Q: How does a nanobody grip a site where greasy phenylalanine, proline and methionine side chains lie among charged groups and open loop backbone? The target is ferrous iron transport protein A from a Bacillota bacterium.

Target: MPLPFAPIGKQLRIVKIRGEEKNNKHLAALGLVPGESILLMSEQNGAVVINVKESRLGLDRAVSMGIEVVVIA

Starting nanobody: QVQLQESGGGLVQPGGSLRLSCAASGSSLRGYAVGWYRQAPGKQRELVAAIFTSGGTDYADSVKGRFTISRDNAKNTVYLQMNSLKPEDTAVYYCTAARQSSPVEYWGQGTQVTVSS

This is the structural model for those sequences.
């Protein structure tokens, strides 16, 4: 499911990141890669706040909709 | 539980239009985010359109300006208006629904869209 569709407060695993290579490299530098676990903190109209590792990160709709996740807990 | 049923698929010529419907039963789609995926033969499923509970929408670049997603809560139905159809739009189209209070994602059985001269 797209990241903004995911349940709030559940552990998620990134399964796929769609988009241009340079944008994907930017996300990877922030720790957002397939296999990484994240937590969705909030969602508003596709824009999200997530926890990745020990950091809170805001993603706009264009970025967040390109991140496919599954619920792991 | 929510059950989703797509309808409105069919055969259409290039440049034509179709309107897909995703009708829900068992529960209201109010409070659900709804997406349309498509899967062409030999390809992975791709998200083509989404409508959030807030009414905001999002589209894949390949369909922007041609496809419009809309919601009618009174009919418990989400629509995909597909204009200026191309052979590349040929796929099985699936609607999905999810809500942020649950890990469950609901899927319809799909409707075939074929764009061919």
């Amino acid at each position: 499911m797209p990241l903004p569709f995911a349940p709030i407060g559940k552990q998620l695993r990134i399964v796929k990141i769609r988009g241009e290579e340079k944008n994907n490299k930017h996300l990877a530098a922030l720790g957002l890669v397939p296999g990484e676990s994240i937590l969705l903190m909030s969602e508003q109209n596709g824009a999200v706040v997530i926890n990745v590792k020990e950091s809170r990160l805001g993603l706009d709709r264009a970025v967040s909709m390109g991140i496919e996740v599954v619920v792991i807990a | 539980q929510v059950q989703l049923q797509e309808s409105g698929g069919g055969l259409v010529q290039p440049g034509g239009s179709l309107r897909l419907s995703c009708a829900a039963s068992g529960s209201s789609l109010r409070g659900y985010a709804v997406g349309w995926y498509r899967q062409a033969p030999g390809k992975q499923r791709e998200l083509v359109a989404a409508i959030f509970t807030s009414g905001g929408t999002d589209y894949a670049d390949s369909v922007k300006g041609r496809f419009t997603i809309s919601r009618d809560n009174a009919k418990n139905t989400v629509y995909l208006q597909m204009n200026s159809l191309k052979p590349e739009d040929t796929a099985v189209y699936y609607c999905t629904a999810a809500r942020q209070s649950s890990p469950v994602e609901y899927w319809g059985q799909g409707t075939q869209v074929t764009v061919s001269s």

A: It has to cover the nonpolar surface while finding partners for the polar groups it buries. All structures and binding outcomes here are computed predictions, not measurements. Numbering runs sequentially along each chain, not by an antibody scheme.

Q: The starting nanobody is the baseline. Its F52, in CDR2, lies against target P4, F5, N45, G46, R61 and M65. In CDR3, Q100 hydrogen-bonds to the backbone of target P4, A6 and I8, and P103 touches target V71. What does F52L/Q100T/P103V do?

A: This candidate is predicted to bind much more weakly. No reliable pose emerges, so contacts cannot show which mutation is responsible.

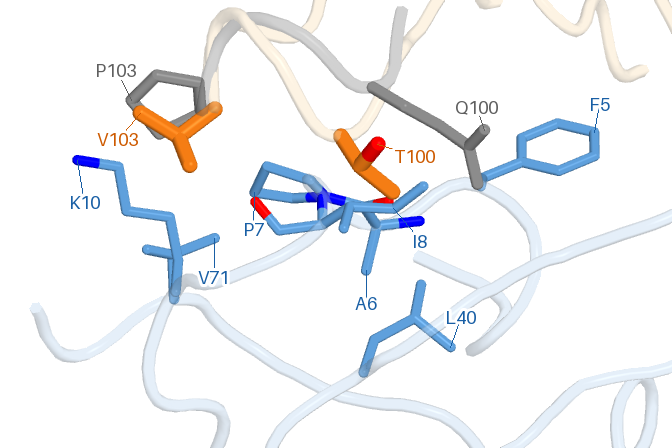
Q100T and P103V overlaid on the baseline pose near target P7, I8 and V71, with old side chains gray, new ones orange and target residues blue. Each close-up shows one of several predicted models, with close polar atoms joined by dashes; the text follows the consensus of the predictions, so the two can differ.

Q: Binder A50 rests on target F5. How about A50I/F52T/P103E?

A: Much weaker binding is predicted, with no dependable placement. Isoleucine may crowd target F5, but its effect is not isolated.

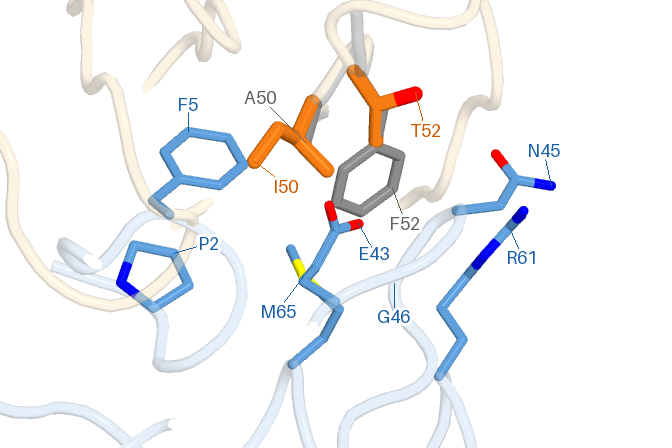
F52T and A50I overlaid on the baseline pose near target P2, F5 and M65.

Q: And G35S/A50P/P103Q, where G35 in CDR1 only grazes target F5?

A: It too is expected to bind far more weakly, and its pose is uncertain. Proline removes a backbone NH and might disturb the strand leading into CDR2.

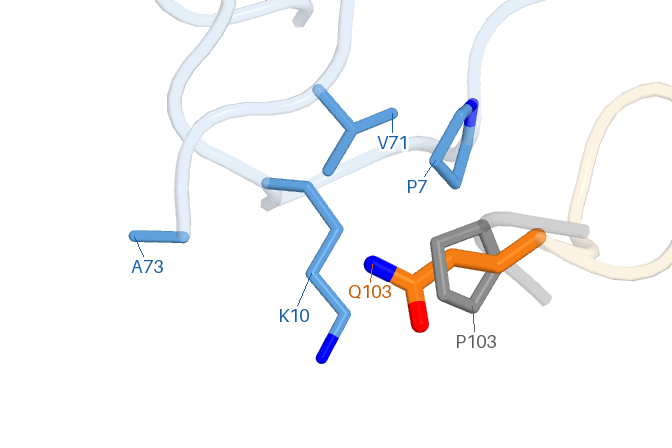
P103Q beside target P7, K10 and V71.

Q: G56 in CDR2 hydrogen-bonds to target N45 through its backbone. What happens with G56V?

A: It is predicted to bind more tightly and becomes the baseline. Valine settles against target N45 and R61, probably covering surface that glycine leaves bare. Target R61 also gains a salt bridge with binder D58 while losing its hydrogen bond to the backbone of binder T57.

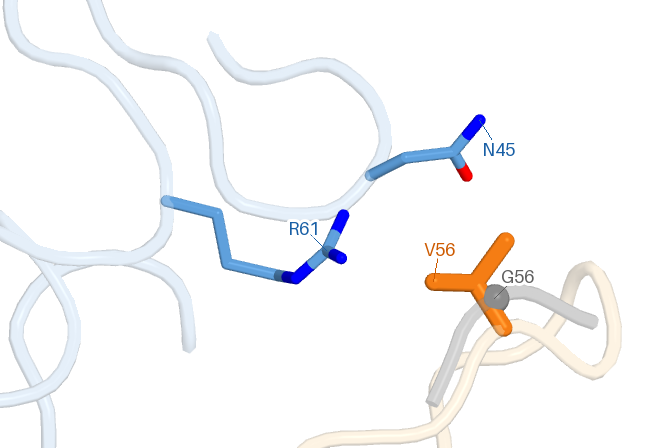
G56V beside target N45 and R61.

Q: Binder S54 hydrogen-bonds to target N45, while T57 and S102 skim target R61 and P7, respectively. What of S54T/T57D/S102F?

A: Predicted binding is far weaker. Without a credible pose, the cause stays open.

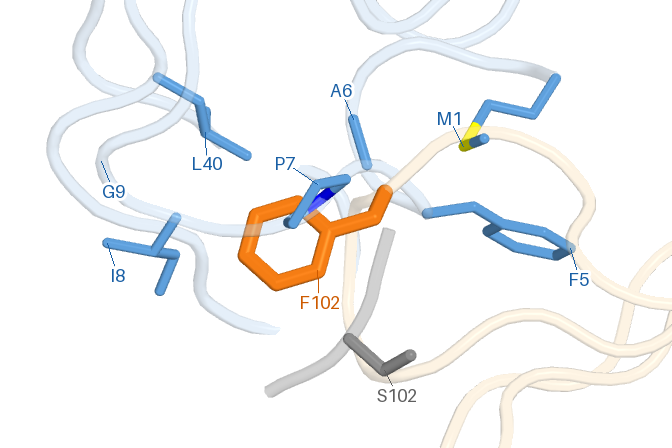
S102F overlaid on the baseline pose near target M1, P7 and I8.

Q: F52N/Q100N/S102F changes the ring on target F5, the glutamine on the target backbone and the serine near target P7. How does it fare?

A: It is predicted to bind more weakly, and the pose shifts. N52 still touches target F5 and hydrogen-bonds to target E43 and the P4 backbone. N100 bonds to the backbone of target I8 but not P4 or A6, and F102 reaches target M1. Binder Y37 lets go of target E68. The new contacts apparently fail to repay the losses.

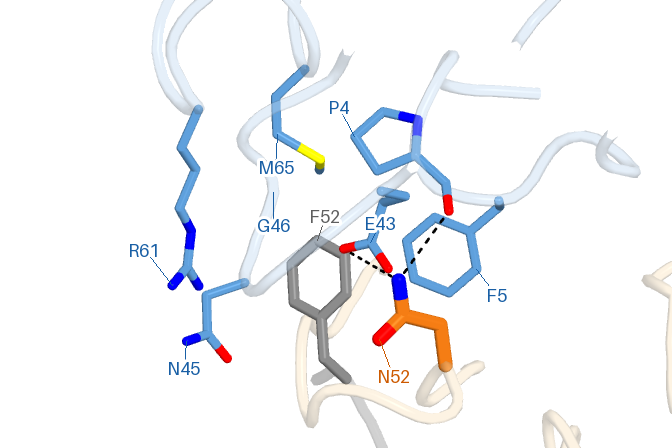
F52N among target P4, F5 and E43.

Q: What about F52N/Q100Y, replacing the same ring and glutamine?

A: The prediction is much weaker binding, with no settled pose. Lost nonpolar coverage at 52 and the missing amide at 100 could both contribute.

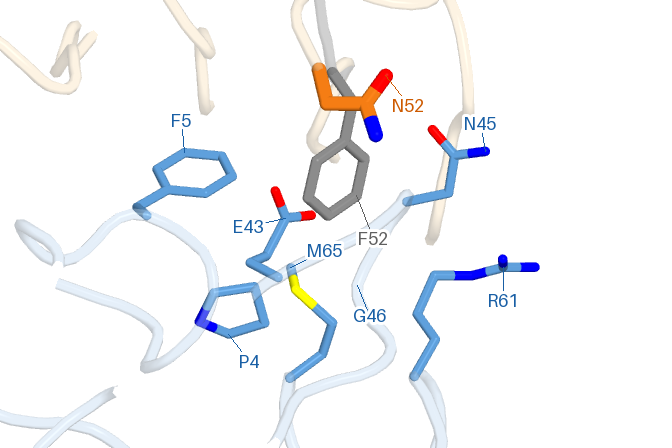
F52N overlaid on the baseline pose near target F5, N45 and M65.

Q: And F52T/S102D, at the positions facing target F5 and P7?

A: Again the nanobody is expected to bind far more weakly, and it cannot be placed reliably. Threonine may be too short to cover target F5, though the added charge could also matter.

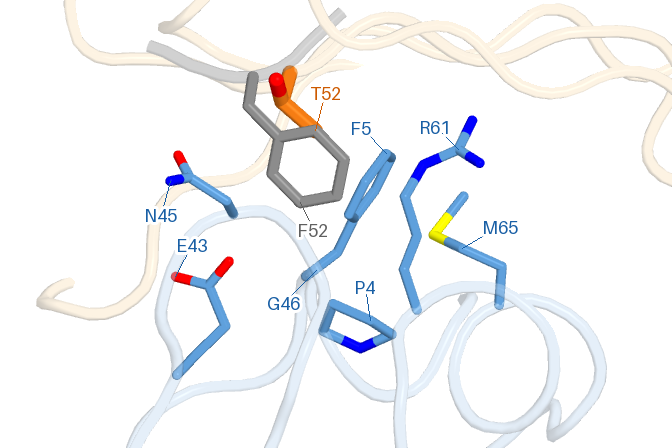
F52T among target P4, F5 and M65.

Q: Binder V56 leans on target N45 and R61, and S102 brushes target P7. What does V56F/S102T give?

A: Much weaker predicted binding. The pose is too uncertain to implicate either mutation.

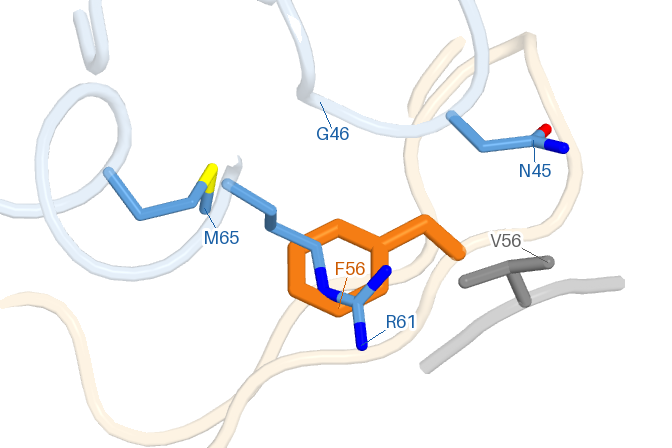
V56F overlaid on the baseline pose near target N45, R61 and M65.

Q: A33 in CDR1 shares target F5 with binder F52. How does A33I/F52I do?

A: It is modelled as binding far more weakly, without a trustworthy pose. Two side chains that branch close to the backbone may fit poorly around one ring.

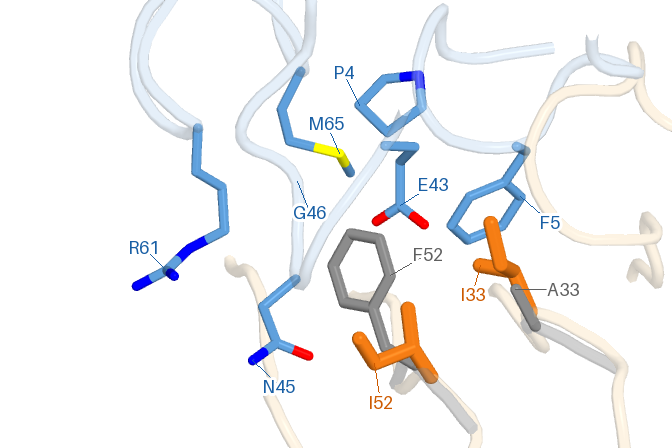
F52I and A33I overlaid on the baseline pose near target P4 and F5.

Q: What about F52L/Q100N, again changing the cover on target F5 and the partner of the target backbone?

A: This candidate is predicted to bind much more tightly and becomes the baseline, retaining G56V. L52 contacts target F5 and N45, N100 keeps the backbone bonds to target P4, A6 and I8, and binder D58 gains a salt bridge with target R18. Smaller side chains of similar chemistry may seat the nanobody better. Neither mutation earns the credit alone, and each also appears in a losing combination.

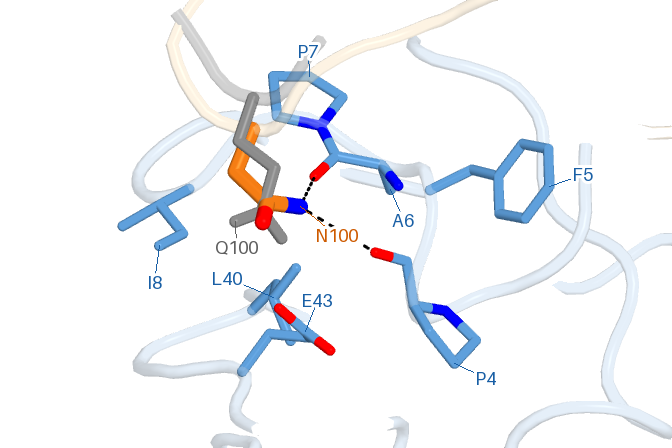
Q100N beside target P4, A6 and I8.

Q: Binder A98 touches target F5, S54 bonds to target N45, and N100 holds the target backbone. What follows from S54P/A98Y/N100G?

A: Far weaker binding is predicted, with no convincing pose. Removing two hydrogen-bonding side chains while adding bulk beside target F5 is a plausible cause.

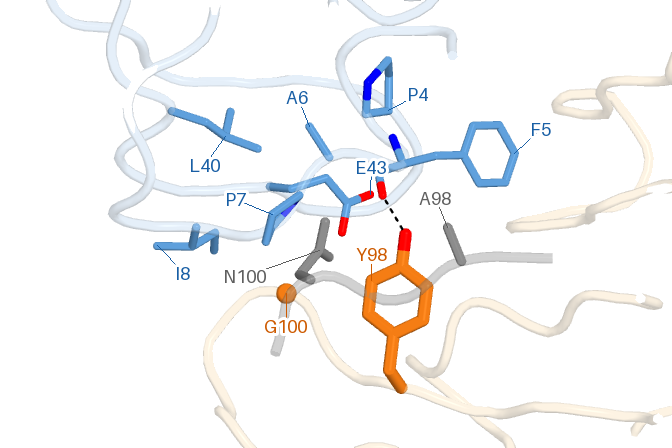
N100G and A98Y near target F5, A6 and I8.

Q: And A33G/T53S/V56Y? A33 sits on target F5, T53 has no lasting target contact, and V56 meets target N45 and R61.

A: Tighter binding is predicted, so all three mutations join the baseline. Y56 lies against target R61 and M65, G33 hardly reaches target F5, and S53 still lacks a steady partner. Binder Y37 trades target E68 for the backbone of target M1. An aromatic ring suits arginine and methionine, which may explain the gain, although the mutations are not separated.

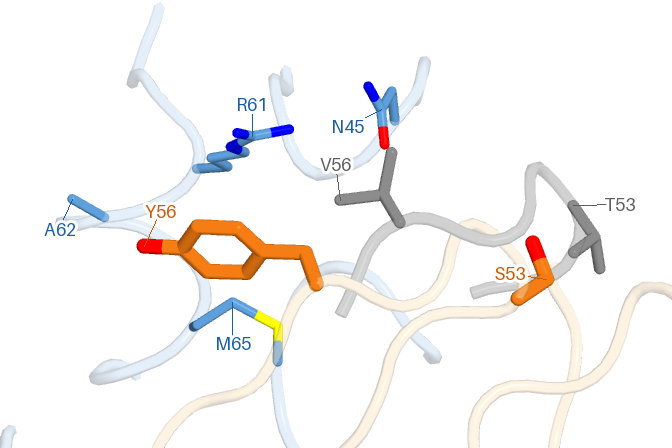
V56Y and T53S with target N45, R61 and M65.

Q: R99 in CDR3 makes only glancing contact with target F5, A6 and P7. What does R99I change?

A: Predicted binding is about the same, and the baseline keeps R99. Isoleucine merely brushes target F5 and P7, suggesting that this side chain contributes little.

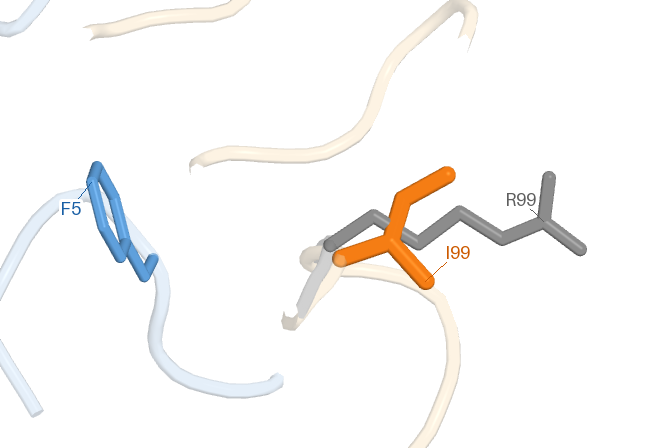
R99I near target F5.

Q: What about G35L, where the glycine scarcely meets target F5?

A: The nanobody is predicted to bind more weakly. Leucine does contact target P2 and F5, but binder L52 loses target G46, and the backbone of binder Y59 loses its bond to target R18. The bulk probably nudges CDR2 out of place.

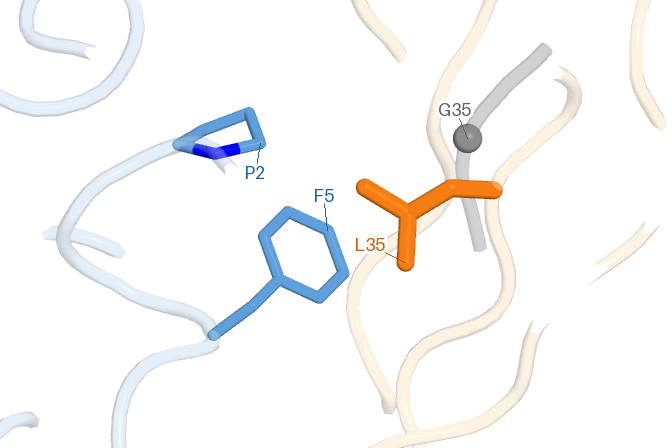
G35L beside target P2 and F5.

Q: Binder Y56 covers target R61 and M65. How does Y56E compare?

A: Weaker binding is expected. Glutamate forms a salt bridge with target R61 but gives up M65, and binder S54 loses its bond to target N45. The charge pair seems worth less here than the ring's packing.

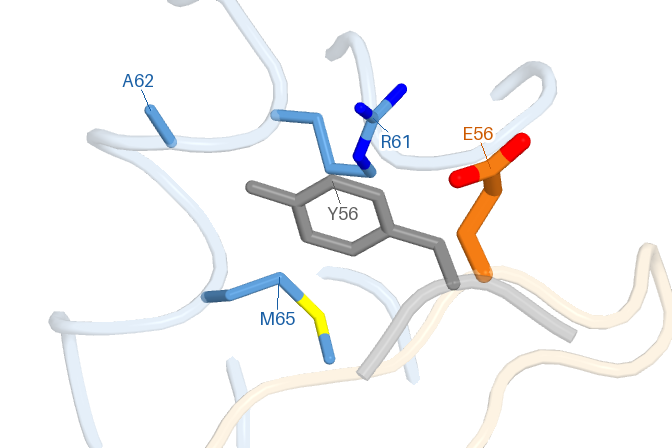
Y56E beside target R61, A62 and M65.

Q: Binder G33 sits at the fringe of target F5. What does G33R do?

A: It is predicted to bind much more weakly, in a different pose. Arginine still only grazes target F5, so the original arrangement probably cannot house a long, charged side chain there.

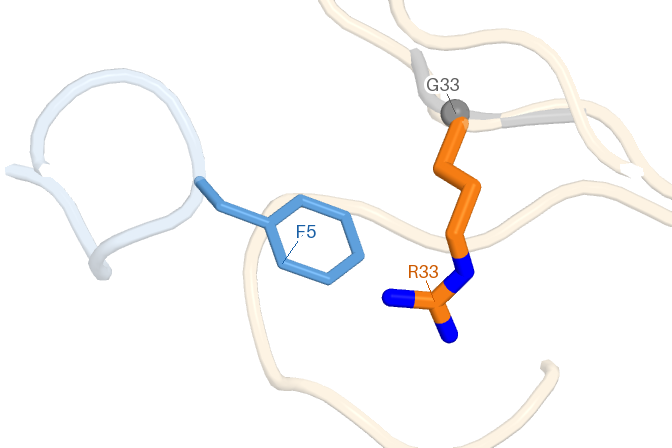
G33R near target F5, with the baseline overlaid on the new pose.

Q: Binder N100 bonds to the target backbone, S102 skims target P7, and P103 now rests on that proline. What of N100T/S102Y/P103Q?

A: Computed binding is far weaker, and no pose is dependable. Losing the amide at 100 is a reasonable suspect, but not the only one.

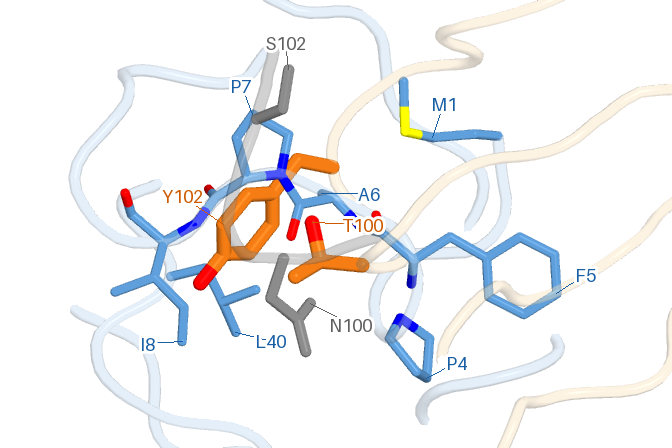
N100T and S102Y overlaid on the baseline pose near target P4, P7 and I8.

Q: Which design comes out best overall?

A: The one carrying A33G/F52L/T53S/G56Y/Q100N. It is predicted to bind much more tightly than the start, with a confidently modelled interface.

Final nanobody: QVQLQESGGGLVQPGGSLRLSCAASGSSLRGYGVGWYRQAPGKQRELVAAILSSGYTDYADSVKGRFTISRDNAKNTVYLQMNSLKPEDTAVYYCTAARNSSPVEYWGQGTQVTVSS

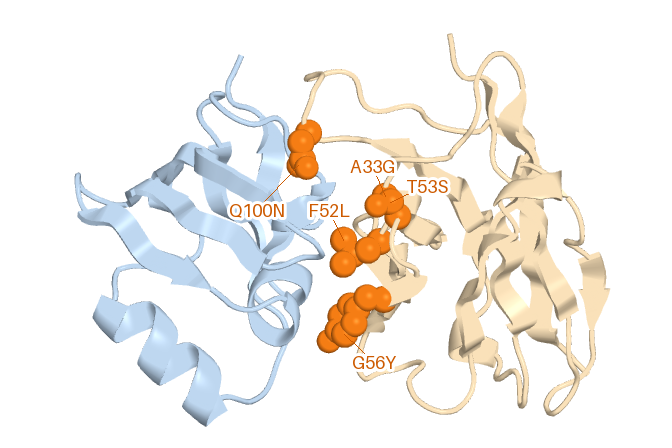
The final complex, with the target pale blue, the nanobody pale orange and side chains that differ from the start as orange spheres.

Q: So what does this target want from a binder?

A: The predictions favor compact nonpolar side chains on target F5, supplied by binder A50 and L52, together with an amide at 100 for the backbone of target P4 and A6. At 56 they favor packing against target R61, with tyrosine also reaching M65 in the best design. Around these, binder S54 bonds to target N45, D58 pairs with target R18, and framework Y37 and L47 hold target M1 and P2.

They disfavor bulk at binder 33 and 35 and glutamate in place of Y56. Every candidate with a polar residue at 52, no amide at 100 or a replacement for P103 is also predicted to bind more weakly, though those mutations always come with others.